User: A loop phenylalanine stands out at this site on my target, the bacterial putative pyrophosphorylase ModD.
Target: MRLSDHELWEYIREDIPYFDLTTHLLDSKVQNKQAVLKIKTREDIVVACIEEAARIGELLGCRATYEIRSGSLIKEGSSFLELQGDAKTLHQAWRVTQILLEYSCGMATAAHKMVQEVKEVNAKCEIFVTRKSFPFAKHFVMRSLVSAGVLPHRLGLSESVLIFDNHRALYDTQDEFEAAIPEIKERCVEKKLVIESDSLEDAQKMLSLGADVIQMDKTTPEKLQQLVEYKNKYYPAAKIIAAGGINRRNAKEYAATGIDAIVTSSLYSAGLCDLTSTFQTL
Starting minibinder: GDDELEAKRFIALLMYIQVLKAKRETGKITEEQVEEFLQEISRMLENGASVEEMARYFREFLARVLS

Model: That is the target's Phe136, which is met by the binder's Ala12, Leu13 and Tyr16 in helix 1 and Leu38, Ile41 and Leu45 in helix 2. All structures and binding effects here come from computation, not measurement. Each mutant is compared with the incumbent, the best design so far.

User: Is p.Phe10Met with p.Leu14Ile a gain, a loss or neutral for binding?

Model: A predicted loss. In helix 1, the binder's Phe10 rests against the target's Leu3, Ile56 and Leu100, and its Leu14 against Ile12, Val96 and Ile99. The mutant cannot be placed reliably. Both replacements are hydrophobic, so shape may matter here.

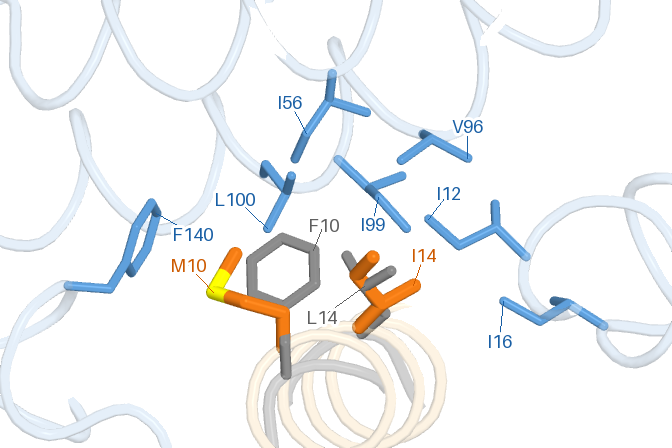
The p.Phe10Met and p.Leu14Ile substitutions near target Ile56, Val96 and Leu100, with old side chains gray, new ones orange and target residues blue. Each close-up shows one of several predicted models, with close polar atoms joined by dashes; the text counts only contacts that most of the models share.

User: Should p.Arg9Tyr with p.Lys21Gln keep, gain or lose binding?

Model: It is predicted to lose binding. The binder's Arg9 only grazes target Phe136 and Ala137, but its Lys21 lies along Ile99 and Leu272 and forms a salt bridge with Glu102. No dependable pose emerges. Neutral glutamine cannot form that bridge, which may contribute.

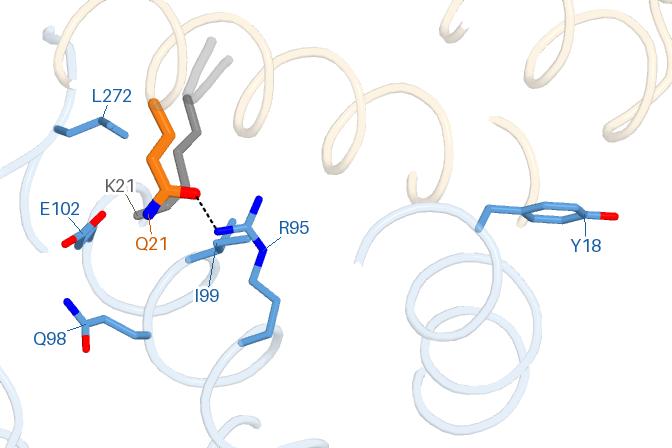
The p.Lys21Gln substitution beside target Ile99, Glu102 and Leu272.

User: Is p.Tyr16Glu with p.Glu25Gln favourable?

Model: No, strongly unfavourable in the prediction. The binder's Tyr16 sits among target Tyr103, Phe134 and Phe136, while its Glu25 hydrogen-bonds to Tyr18. The mutant's placement is uncertain, but a carboxylate among aromatic rings is plausibly costly.

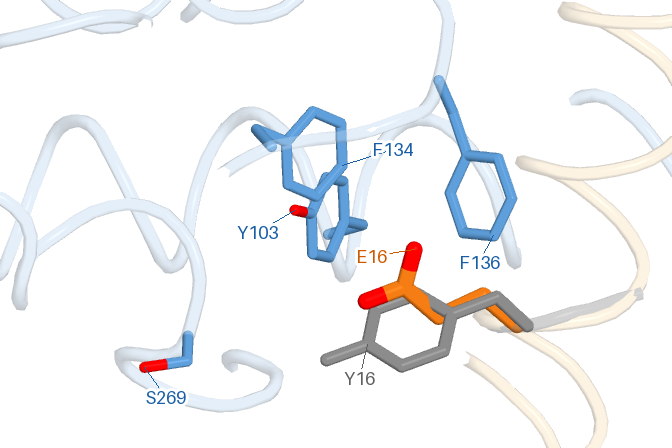
The p.Tyr16Glu substitution, overlaid on the earlier pose, near target Tyr103, Phe134 and Phe136.

User: How would you label p.Gln18Arg with p.Ala55Arg?

Model: A predicted gain. The binder's Gln18 touches target Tyr18 and Ile99; Arg18 touches Phe19 and Ile99, though close to the positive Arg95. In helix 3, Ala55 only brushes target Asp15, whereas Arg55 forms a salt bridge with it and leans on Glu14. Reaching this acidic patch probably helps. Both arginines carry forward in the new incumbent.

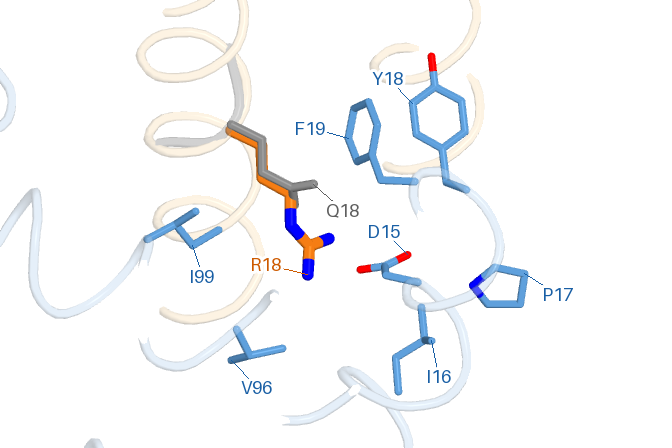
The p.Gln18Arg substitution near target Asp15, Tyr18, Phe19 and Ile99.

User: What happens to binding with p.Arg9Lys, p.Leu13Trp and p.Lys21Tyr?

Model: It is expected to fall sharply. In the incumbent, Arg9 touches target Phe136, Lys21 pairs with Glu102, and Leu13 nestles among Tyr103, Phe134, Phe136 and Phe140. The mutant has no trustworthy pose. Tryptophan may crowd that cluster, and tyrosine removes the lysine's charge.

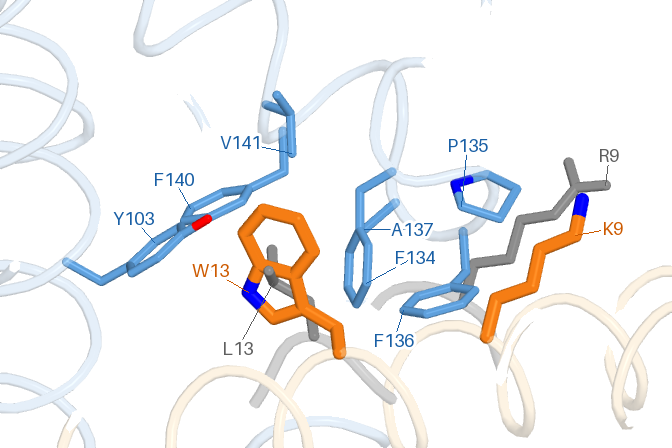
The p.Leu13Trp and p.Arg9Lys substitutions near target Tyr103, Phe134, Phe136 and Phe140.

User: Would p.Phe10Tyr, p.Tyr16Phe and p.Arg55Tyr be favourable together?

Model: No, the prediction is strongly unfavourable. The binder's Phe10 occupies a nonpolar pocket including target Leu3, Leu8, Leu100 and Phe140, where an added hydroxyl may fit poorly. Position 16 loses its hydroxyl beside Tyr103, and position 55 the charge that pairs with Asp15. Without a reliable pose, these explanations are tentative.

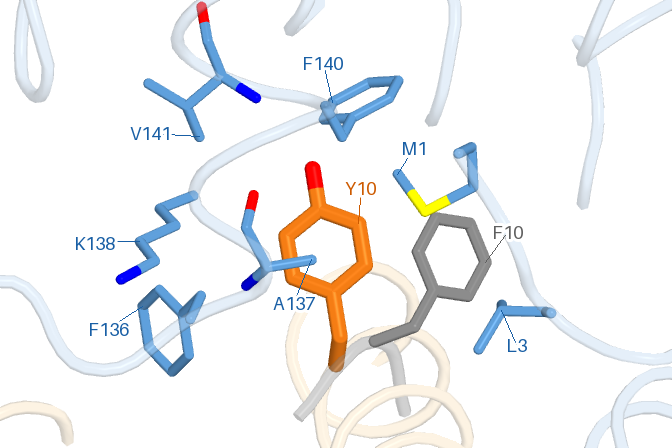
The p.Phe10Tyr substitution, overlaid on the earlier pose, near target Leu3, Ala137 and Phe140.

User: Gain, loss or neutral for p.Glu4Asp, p.Glu6Ile and p.Phe10Leu?

Model: A computed loss. Binder position 4 makes no lasting contact either way. Glu6 skims target Leu3, while Ile6 meets Glu7. Leu10 also meets Glu7, abandoning the pocket that Phe10 fills. The binder shifts, and its Arg55 separates from target Asp15, suggesting that the ring helps hold helix 1 in position.

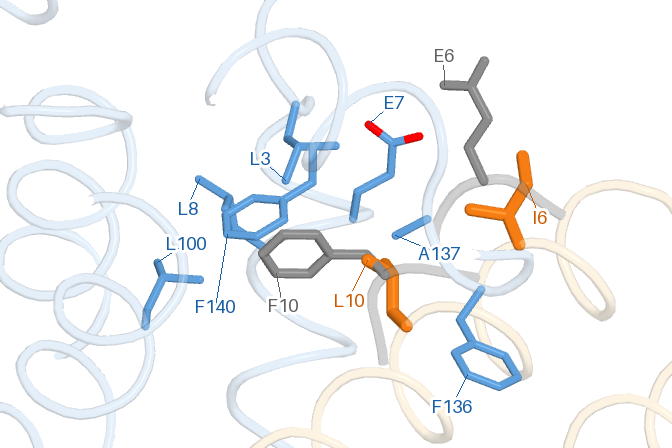
The p.Phe10Leu and p.Glu6Ile substitutions near target Leu3, Glu7, Leu100 and Phe140.

User: What is expected of p.Ile17Ala, p.Arg59Tyr and p.Leu62Trp?

Model: A large predicted gain. The binder's Ala17 touches target Ile99 and Tyr103, as Ile17 does. In helix 3, Tyr59 takes over Arg59's contact with target Tyr18, and position 62 has no consistent target contact before or after. Elsewhere, the binder's Glu6 gains a hydrogen bond to the target's His139 backbone, while Arg55 loses its bridge to Asp15. Alanine may let helix 1 settle closer, but the contacts do not explain so large a gain. This mutant becomes the incumbent.

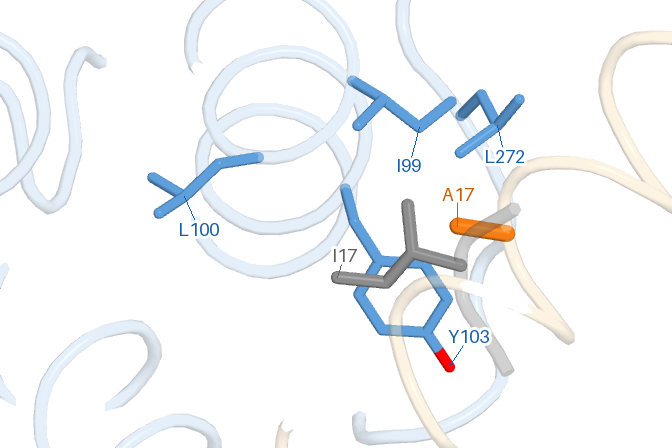
The p.Ile17Ala substitution beside target Ile99, Leu100 and Tyr103.

User: Is the combination of p.Ala7His, p.Val51Asn and p.Tyr59Ala favourable?

Model: No, it is predicted to be unfavourable. Binder position 7 trades contact with target Glu10 for Tyr11. Asn51 stays against Glu14, like Val51, and adds a hydrogen bond, but Ala59 hardly reaches the Tyr18 that Tyr59 touches. The binder's Ile11 and Leu13 also lose Tyr11 and Phe134, respectively. Lost packing may outweigh the new bond.

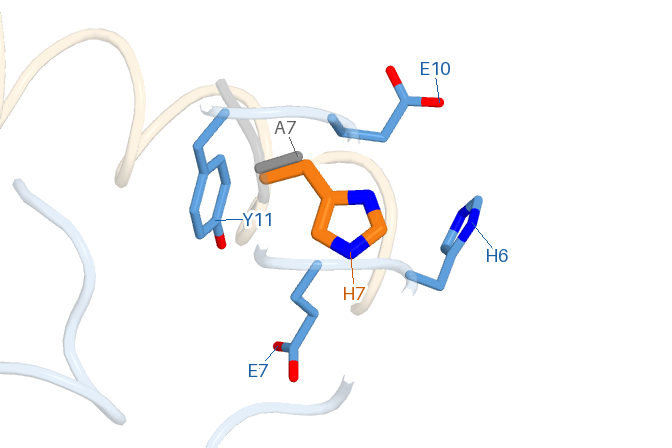
The p.Ala7His substitution near target Glu10 and Tyr11.

User: Which label fits p.Leu20Gly, p.Ile41Phe and p.Val51Ser?

Model: A large predicted loss. The binder's Leu20 rests on target Leu272 and its Val51 on Glu14; glycine and serine scarcely reach those partners. In helix 2, Phe41 keeps Ile41's contact with target Phe136. Thinner packing is a likely cause, and glycine may also destabilise helix 1.

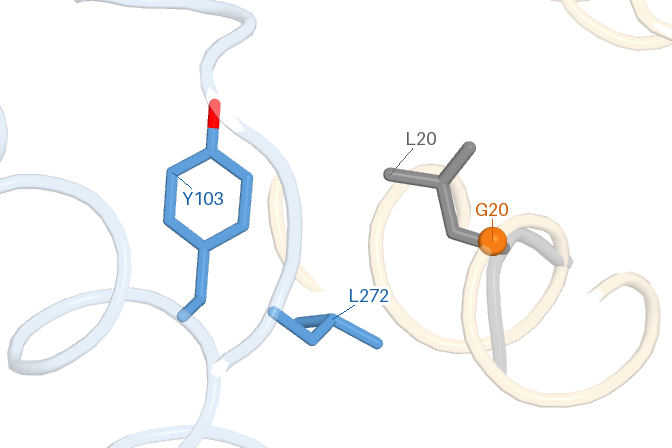
The p.Leu20Gly substitution near target Tyr103 and Leu272.

User: Does p.Phe10Arg with p.Leu13Tyr keep, gain or lose binding?

Model: It is expected to lose a great deal. The binder's Arg10 leaves Phe10's nonpolar pocket and forms a salt bridge with target Glu10. Tyr13 keeps most of Leu13's partners, losing Phe134 and adding Tyr11 and Leu100. An ion pair seems poor compensation for the ring's hydrophobic contacts.

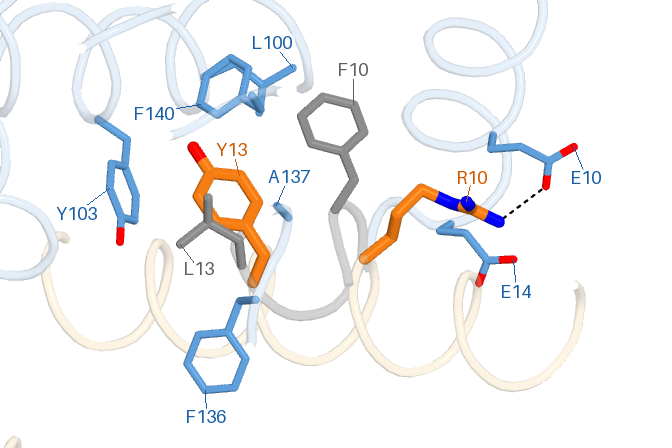
The p.Leu13Tyr and p.Phe10Arg substitutions near target Glu10, Leu100, Tyr103 and Phe140.

User: Are p.Arg9Met and p.Leu38Gln a favourable pair?

Model: No, strongly unfavourable as modelled. The binder's Met9 stays on target Phe136 and Ala137, but Arg9's hydrogen bond to the Pro135 backbone gives way to one between backbones at Ala137. Gln38 still touches Phe136, although its polar amide probably suits the ring less than leucine does. These modest contact changes do not fully explain the drop.

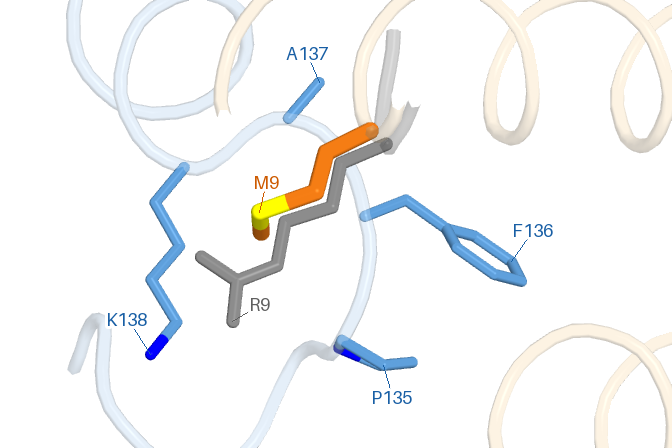
The p.Arg9Met substitution beside target Pro135, Phe136, Ala137 and Lys138.

User: How do you classify p.Leu20Tyr with p.Lys21Glu?

Model: A large computed loss. The binder's Tyr20 retains target Leu272 and adds Gly271. Glu21 finds a salt bridge with Arg95, but sits near the negative Glu102, formerly the lysine's partner. The pose shifts, plausibly through repulsion, though the bulkier tyrosine may share responsibility.

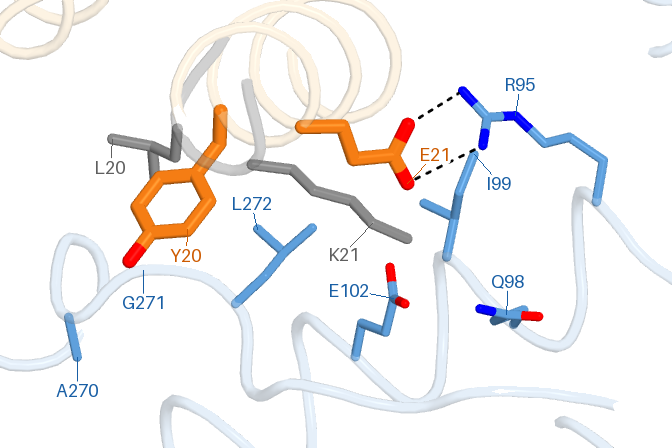
The p.Lys21Glu and p.Leu20Tyr substitutions near target Arg95, Glu102, Gly271 and Leu272.

User: Should binding hold, rise or fall with p.Leu14Met, p.Arg18Asn and p.Lys21Val?

Model: It is predicted to fall. The binder's Met14 keeps target Tyr11 and Leu100 and adds Phe140. In this incumbent, Arg18 forms a salt bridge with Asp15 and hydrogen-bonds to Tyr11 and the Arg95 backbone; Asn18 retains only the Ile99 contact. Val21 keeps Ile99 and Leu272 but gives up Glu102. The missing polar links probably outweigh the added packing.

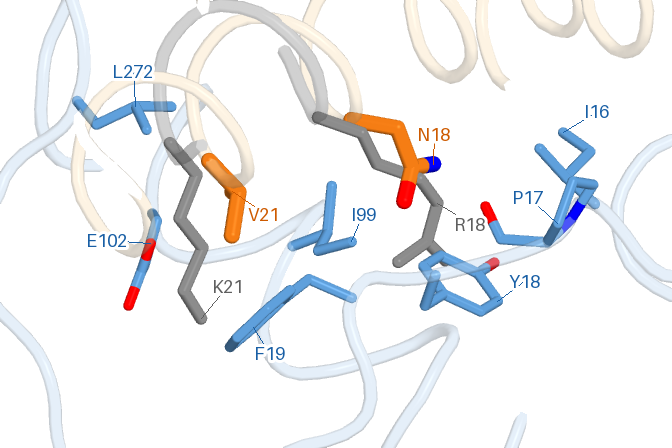
The p.Arg18Asn and p.Lys21Val substitutions near target Tyr18, Phe19, Ile99 and Glu102.

User: Which design comes out best, and what does this target want?

Model: The best carries p.Ile17Ala, p.Gln18Arg, p.Ala55Arg, p.Arg59Tyr and p.Leu62Trp. It is predicted to bind far better than the start, with a confidently modelled interface.
Final sequence: GDDELEAKRFIALLMYARVLKAKRETGKITEEQVEEFLQEISRMLENGASVEEMRRYFYEFWARVLS

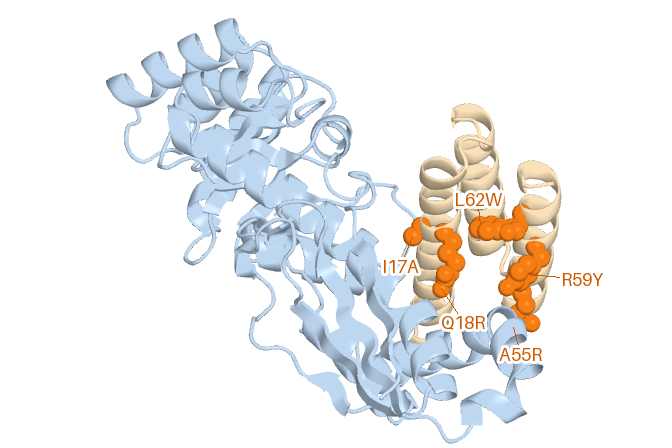
The whole final complex, with the target pale blue, the binder pale orange and side chains that differ from the start as orange spheres.

Because every mutant combines substitutions, preferences at single positions are inferences. The predictions favour a hydrophobic face on helix 1: Phe10 in the target's Leu3, Leu8, Leu100 and Phe140 pocket, Leu14 beside it, Leu13 and Tyr16 against Tyr103 and Phe136, a small Ala17 by Ile99, and Leu20 on Leu272. Aliphatic side chains at binder positions 38, 41 and 45 also cover target Phe136.

Around that core, they favour long, positive side chains on the binder: Arg9 to the target's Pro135 backbone, Arg18 to Asp15, Lys21 and Arg24 to Glu102, and Arg55 to Glu14. The binder's Val51 and Tyr59 add packing against target Glu14 and Tyr18.

They argue against replacing the binder's Phe10, enlarging Leu13, putting charge in the hydrophobic core, trimming positions 20, 51 or 59, and removing or reversing the charge of Lys21.